# An antibody Fv against a RelE family toxin

The binder covered a surface of a type II toxin-antitoxin system RelE family toxin made of an N-terminal strand, the helices that follow it and part of a strand near the C-terminus. These structures and outcomes were computed rather than measured, and real binding may differ.

Target sequence: MRWRTEYNEQVLKELARLDKVDAKMILSSIQEFADRFSPEYEKSLMASGKIKKLKSKRNLYRLRFRVFRVIYCKENEQLKILVIRIGHRKDVYENL

Starting design: VH: EVQLVESGGGLVQPGGSLRLSCAASGFTLRKSPIHWVRQAPGKGLEWVASILPILKFTSYADSVKGRFTISADTSKNTAYLQMNSLRAEDTAVYYCARDRNTSAGFISIDEALAYWGQGTLVTVSS VL: DIQMTQSPSSLSASVGDRVTITCRASQSIGYRLAWYQQKPGKAPKLLIYSADILQSGVPSRFSGSRSGTDFTLTISSLQPEDFATYYCQQSYKPLEGLTFGQGTKVEIK

Here is the predicted structure of the unmutated complex.
Amino acid sequence: MRWRTEYNEQVLKELARLDKVDAKMILSSIQEFADRFSPEYEKSLMASGKIKKLKSKRNLYRLRFRVFRVIYCKENEQLKILVIRIGHRKDVYENL
Amino acid sequence: EVQLVESGGGLVQPGGSLRLSCAASGFTLRKSPIHWVRQAPGKGLEWVASILPILKFTSYADSVKGRFTISADTSKNTAYLQMNSLRAEDTAVYYCARDRNTSAGFISIDEALAYWGQGTLVTVSS
Amino acid sequence: DIQMTQSPSSLSASVGDRVTITCRASQSIGYRLAWYQQKPGKAPKLLIYSADILQSGVPSRFSGSRSGTDFTLTISSLQPEDFATYYCQQSYKPLEGLTFGQGTKVEIK
């Protein structure tokens, strides 16, 4: 069964502060990831280092794209997008 | 219950302007993708414009770029389509439509149009 | 721009027939395709989203499928209330525009 994306409102507010070209690229990239999502696809991206399971009380994953990172969780065949960050900022995950 | 009510259609001369309104109830417009879709008499459906107010994102069909402007007033829970430099080929019933988005705390961008207004007729004629 | 080519443009069928309508995308669009039913004088009604997911309240005789860039709407047993025009619609890139097919008119014999 296919996985739908859902965005935390705060993520969309952060996207609204970006240049529209960048925000559209981010949305499109997340949708392409979701369209191909499967346990096998996720496992292959974990093996290549593109996805990392985070050490947290919640079952969170970090997906790395070239210029941004996405924190998501999986619930009821939905990919819930919780955080988007541009660039390399490790401390962004500590408040999750 | 979700409702969308279009208004502002009518007869206008070529080169004229109209503003269509889409009054929303039963949901918060700010978090929902809203679309204008038109249908010329005897013809198929044609997407015109979209907005997601929380993102301030807008998009337009090539046939209307530079002439039409979609906007939203979230305090009135209403979307608008400002149509300038109208042409005969803009004659159509104009529908506003909403994404099927069902989440209370999260926003989906499915762009499958589950909710439609009744439409408002715009006639562009000399 | 993504073009959606529907076929046939019209068809006639009898009550109880299996009806198939196809829509072809000009490029890959994943599963981001919806099907609509429109009756004369009415707004369109969403039938199927994400290529094959039935919208709530739509009869189970309607179904969708995908094979590559080819998408199919099937009515397993046509009913008198199913005479209408059917449209497909793509939404491949979020918030970057939609495209409808030109429609398929289904007439009951």

Binder residues are marked HC (heavy chain) or LC (light chain) and numbered sequentially along each chain.

## LC tyrosine 31 to threonine, proline 94 to leucine, glutamate 96 to proline

These replacements together decreased predicted affinity, so the starting design remained the baseline. LC Pro94 had rested against target Leu27, Ser28 and Gln31; leucine kept Leu27 and made a backbone hydrogen bond to Gln31. LC Pro96 gave up target Lys24, while LC Thr31 still met Arg2. Thinner packing along the helix may explain the loss.

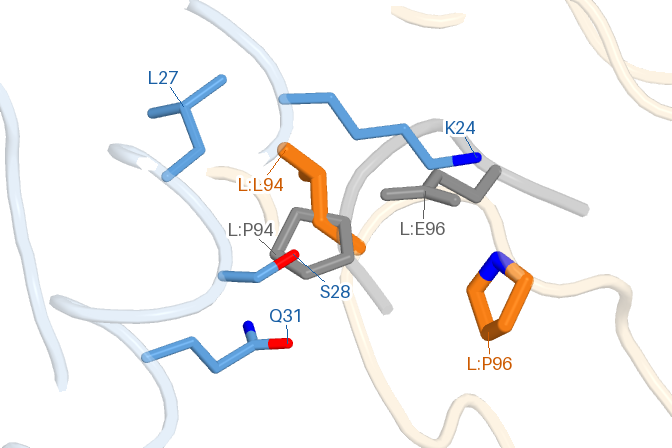
LC proline 94 to leucine and glutamate 96 to proline near target Lys24, Leu27, Ser28 and Gln31, with old side chains gray, new ones orange and target residues blue. Here and below, any dashes link polar atoms that lie close in one sampled model; the text goes by what most predictions agree on, which may be fewer bonds.

## HC aspartate 110 to serine

According to the model, this replacement likely had little effect on binding, and it was not kept. Serine lost the aspartate's salt bridge to target Arg4, suggesting that this bridge alone was dispensable.

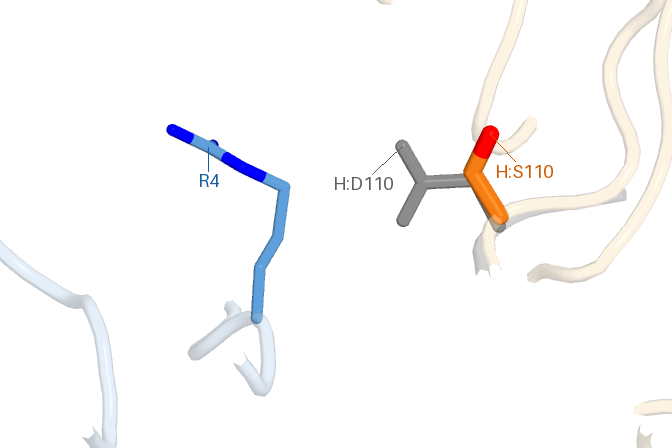
HC aspartate 110 to serine beside target Arg4.

## HC lysine 31 to arginine, HC phenylalanine 106 to arginine, LC lysine 93 to aspartate

Edited this way, the binder was expected to bind less strongly, and the baseline stood. HC Phe106 had lain across target Glu6, Tyr7, Asn8, Lys80 and Leu82. Arginine there kept Leu82 and paired with Glu6 and Glu75, but brought positive charge near Lys80. HC Arg31 preserved a bridge to target Glu9, and LC Asp93 made no lasting contact. Lost aromatic packing was a plausible cause, though not isolated.

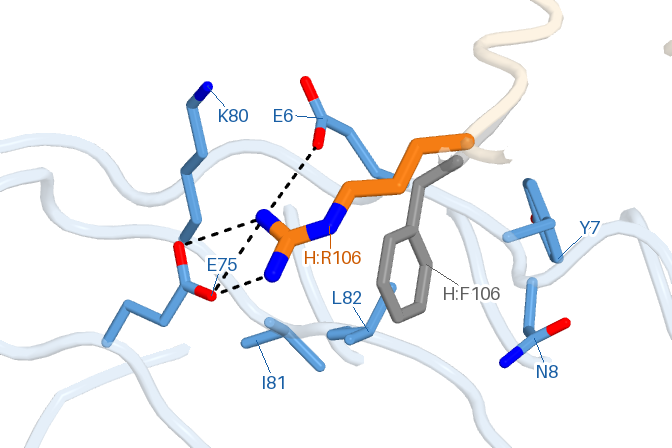
HC phenylalanine 106 to arginine among target Glu6, Tyr7, Asn8, Glu75, Lys80 and Leu82.

## HC leucine 55 to alanine

This CDR-H2 replacement increased predicted affinity, and the variant became the baseline. Leucine had touched target Leu12, Leu15 and Ala16, whereas alanine reached only Leu12. Its neighbours both left target Lys20, with HC Lys56 settling against Ala16 and HC Phe57 gaining Leu27. The smaller side chain may have let the loop sit better on the helices.

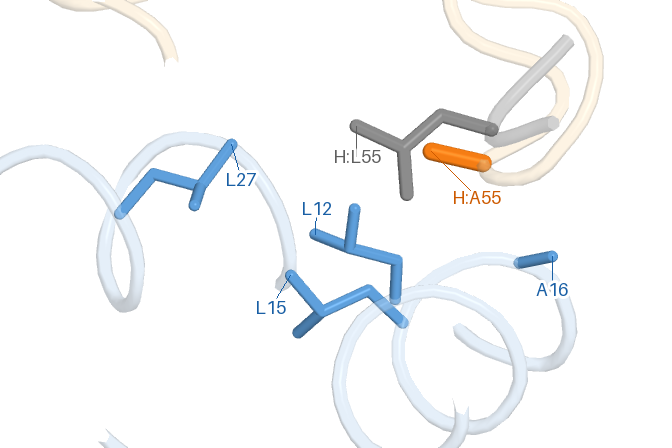
HC leucine 55 to alanine near target Leu12, Leu15, Ala16 and Leu27.

## HC isoleucine 107 to arginine

The model indicated that this replacement likely diminished binding, so isoleucine stayed. Arginine retained the main-chain hydrogen bond with target Tyr7 and the contact with Leu12, and traded packing against Glu9 for a salt bridge. A branched hydrophobic residue apparently suited this junction of strand and helix better than a long, charged one.

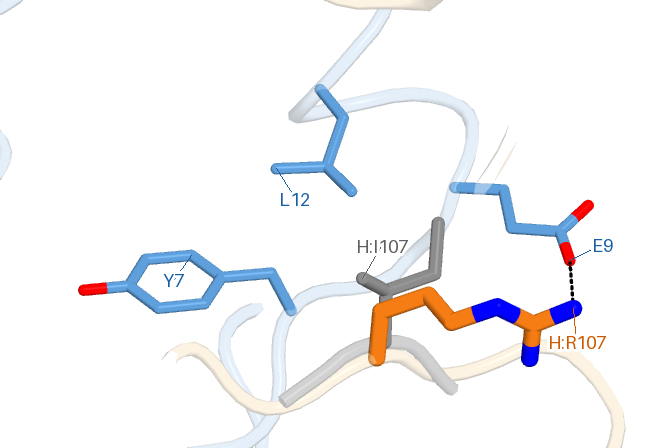
HC isoleucine 107 to arginine beside target Tyr7, Glu9 and Leu12.

## HC phenylalanine 106 to leucine

With leucine here, the binder was predicted to bind about as strongly, and the baseline was unchanged. Leucine missed target Leu82 but still covered Glu6, Tyr7, Asn8 and Lys80. Hydrophobic coverage therefore seemed sufficient without an aromatic ring.

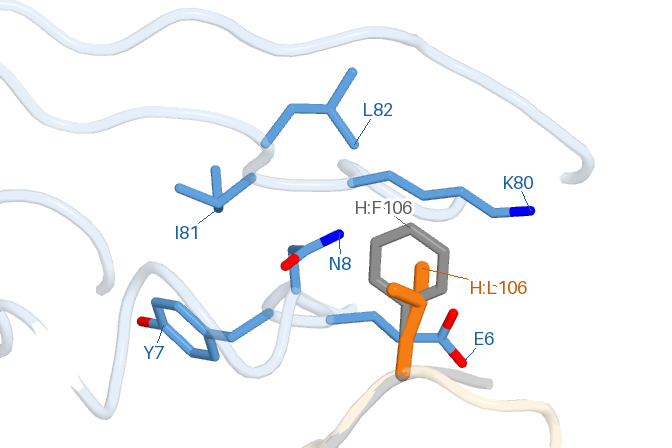
HC phenylalanine 106 to leucine among target Glu6, Tyr7, Asn8, Lys80 and Leu82.

## HC threonine 102 to histidine, HC alanine 104 to proline, LC glycine 30 to asparagine

Together these replacements raised predicted affinity, and all three entered the baseline. Where glycine had made no stable contact, LC Asn30 hydrogen-bonded to target Glu32 and Asp35, as suits an amide facing carboxylates. HC His102 only grazed target Arg4 and Glu6, and HC Pro104 stayed clear. Nearby, however, HC Asn101 gained a backbone hydrogen bond to target Arg4, and HC Ser103 added bonds to Glu6 and Lys80. The new amide, a better-ordered CDR-H3, or both could have been responsible.

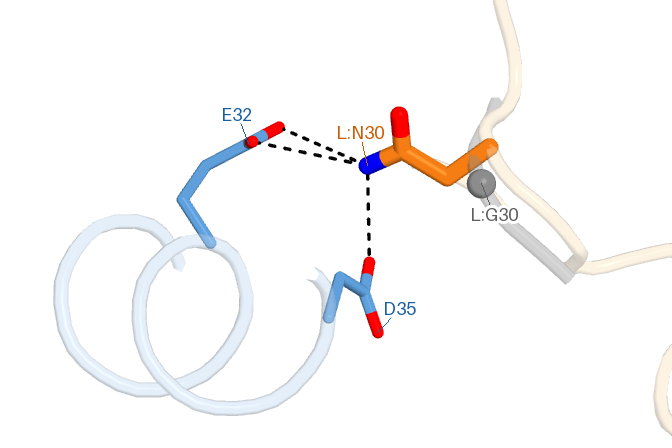
LC glycine 30 to asparagine beside target Glu32 and Asp35.

## HC proline 33 to isoleucine, HC isoleucine 109 to valine, LC arginine 32 to tyrosine

By the model's account, this combination likely left binding much the same, and it was not adopted. LC Tyr32 stayed against target Gln31 and replaced a salt bridge to Asp35 with a hydrogen bond and packing. HC Val109 lost target Leu27 and only brushed Tyr7, while HC position 33 remained out of contact. Gains and losses may have cancelled.

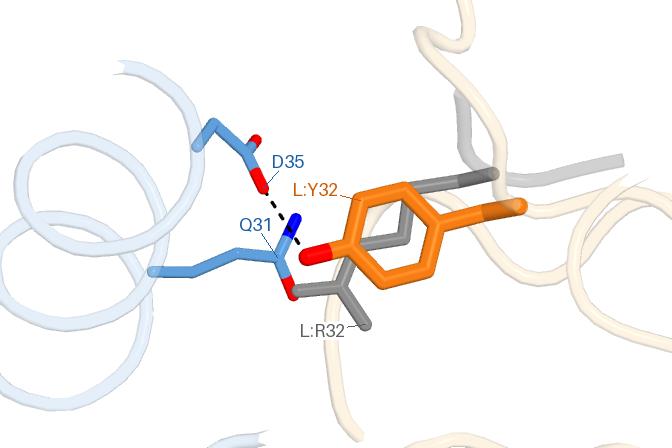
LC arginine 32 to tyrosine beside target Gln31 and Asp35.

## HC aspartate 110 to alanine, LC arginine 32 to leucine, LC tyrosine 92 to valine

This variant was expected to bind far less strongly and was dropped. Salt bridges from HC Asp110 to target Arg4 and from LC Arg32 to target Asp35 disappeared, as did the hydrogen bond from LC Tyr92 to target Glu32. Since serine had been tolerated at HC 110 on an earlier baseline, the two shorter, nonpolar LC side chains facing an acidic patch were the likelier cause.

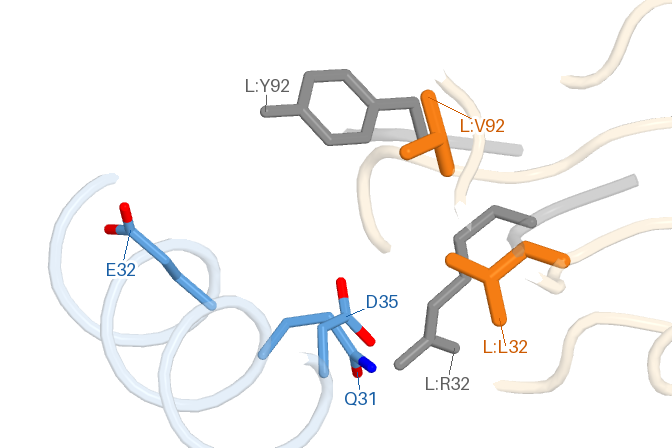
LC arginine 32 to leucine and tyrosine 92 to valine near target Gln31, Glu32 and Asp35.

## LC leucine 95 to glycine

This replacement lowered modelled affinity, so leucine stayed. Leucine had only skimmed target Leu27, and glycine added a backbone hydrogen bond to Lys24. Yet HC Asn101, Ser108 and Asp110 all lost their bonds to target Arg4. The leucine may have supported the neighbouring loops, an indirect role that flexible glycine could not fill.

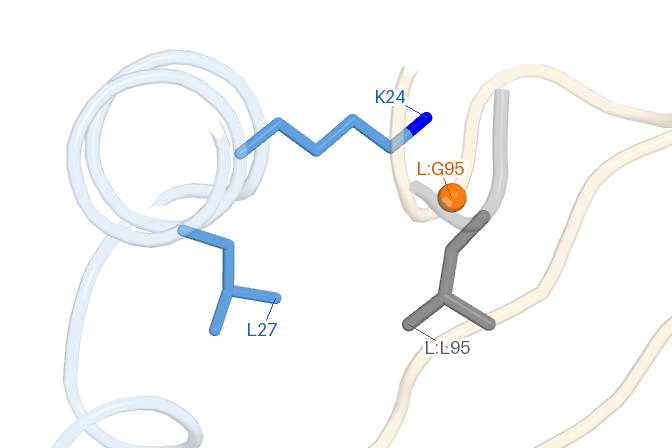
LC leucine 95 to glycine near target Lys24 and Leu27.

## HC arginine 30 to serine

The model suggested that this replacement had essentially no effect on binding, and the baseline held. Serine removed a positive charge near target Lys13 and formed nothing new, so any repulsion there was probably mild.

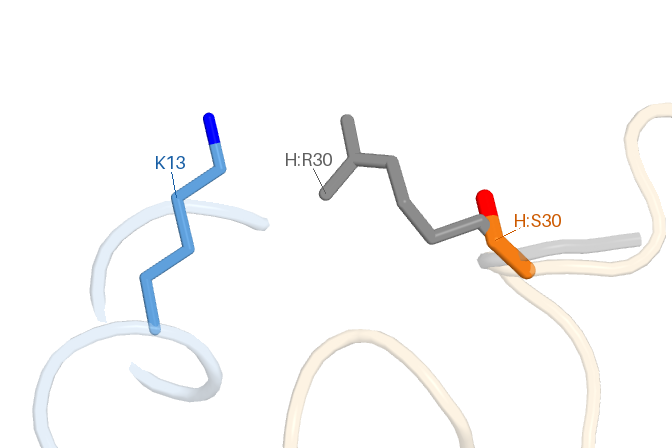
HC arginine 30 to serine near target Lys13.

## HC serine 108 to aspartate, LC tyrosine 31 to valine, LC serine 91 to valine

With these replacements, the binder was predicted to bind far more weakly, and none was kept. HC Asp108 turned a hydrogen bond with target Arg4 into a salt bridge, but sat close to the similarly charged Glu6. LC Val31 still met target Arg2, LC Val91 lost a glancing contact with Gln31, and LC Tyr92 lost its hydrogen bond to Glu32. Both repulsion and disturbed LC loops could have contributed.

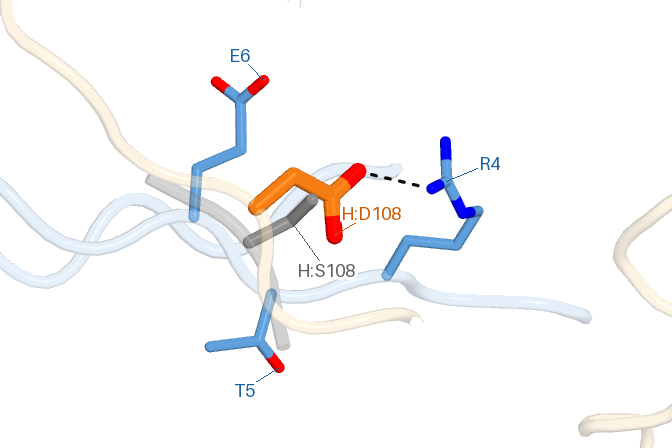
HC serine 108 to aspartate beside target Arg4, Thr5 and Glu6.

## HC arginine 100 to asparagine

This replacement did not appreciably alter predicted affinity and was not carried forward. Asparagine took away a like charge near target Arg4 without adding a contact, and that relief again seemed to count for little.

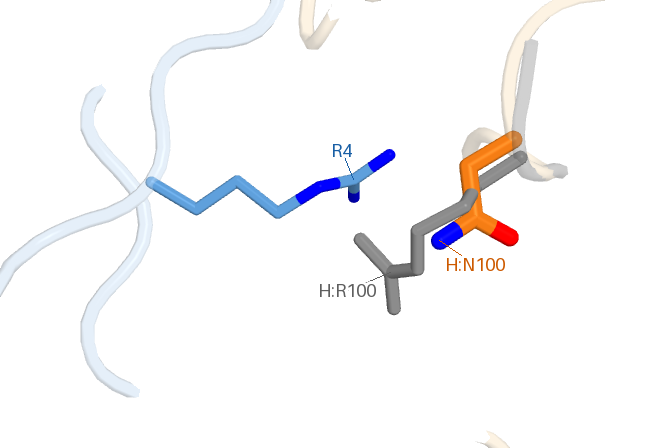
HC arginine 100 to asparagine near target Arg4.

## HC threonine 58 to leucine

Judging from the model, this replacement likely made no real difference to binding, so threonine stayed. It had scarcely reached target Lys20, and leucine found no partner, consistent with a peripheral position.

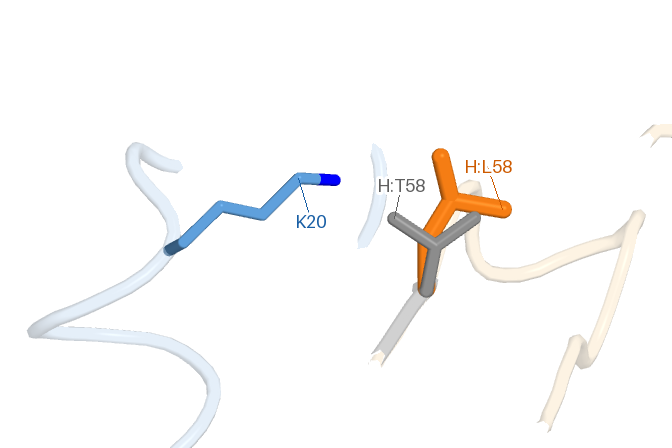
HC threonine 58 to leucine near target Lys20.

## HC phenylalanine 57 to asparagine, HC serine 103 to arginine, LC arginine 32 to tyrosine

So edited, the binder was expected to bind less tightly, and the baseline remained. HC Phe57 had covered target Ala23, Lys24 and Leu27, but asparagine merely brushed Lys24. HC Arg103 exchanged hydrogen bonds to target Glu6 and Lys80 for packing and a salt bridge with Glu6. LC Tyr32 repeated its contacts from the earlier neutral variant, which pointed toward the HC replacements without separating them.

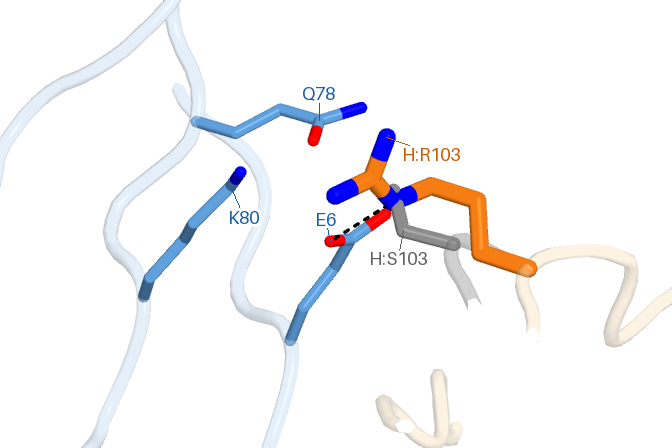
HC serine 103 to arginine near target Glu6, Gln78 and Lys80.

## The resulting design

The best design combined HC leucine 55 to alanine, HC threonine 102 to histidine, HC alanine 104 to proline and LC glycine 30 to asparagine. It was predicted to bind better than the start, with a confidently modelled interface.

Final sequence: VH: EVQLVESGGGLVQPGGSLRLSCAASGFTLRKSPIHWVRQAPGKGLEWVASILPIAKFTSYADSVKGRFTISADTSKNTAYLQMNSLRAEDTAVYYCARDRNHSPGFISIDEALAYWGQGTLVTVSS VL: DIQMTQSPSSLSASVGDRVTITCRASQSINYRLAWYQQKPGKAPKLLIYSADILQSGVPSRFSGSRSGTDFTLTISSLQPEDFATYYCQQSYKPLEGLTFGQGTKVEIK

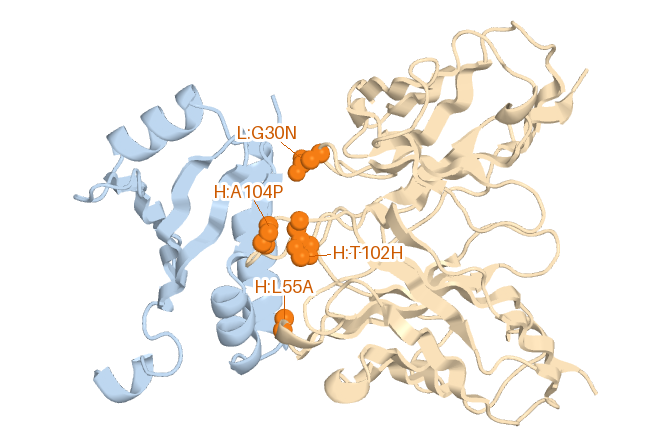
The final complex, with the target pale blue, the binder pale orange and side chains that differ from the start as orange spheres.

## What this target wanted

Along the target's first strand, the predictions favored hydrophobic side chains: phenylalanine or leucine at HC 106, and isoleucine at HC 107, whose backbone paired with target Tyr7. Small hydrogen-bonding serines at HC 103 and 108 accompanied them. Over the helices, they favored a small residue at HC 55 and leucine at LC 95, apparently as support. Evidence from combined replacements also supported packing by HC Phe57 and LC Pro94, and hydrogen-bond donors at LC 30, 32 and 92 facing target Glu32 and Asp35.

The predictions argued against making those donors nonpolar, or trading existing packing and hydrogen bonds for salt bridges: every variant that put a charge at HC 103, 106, 107 or 108 fared worse, although only HC 107 was tested that way alone. Removing a single charge at HC 30, 100 or 110 brought no predicted gain.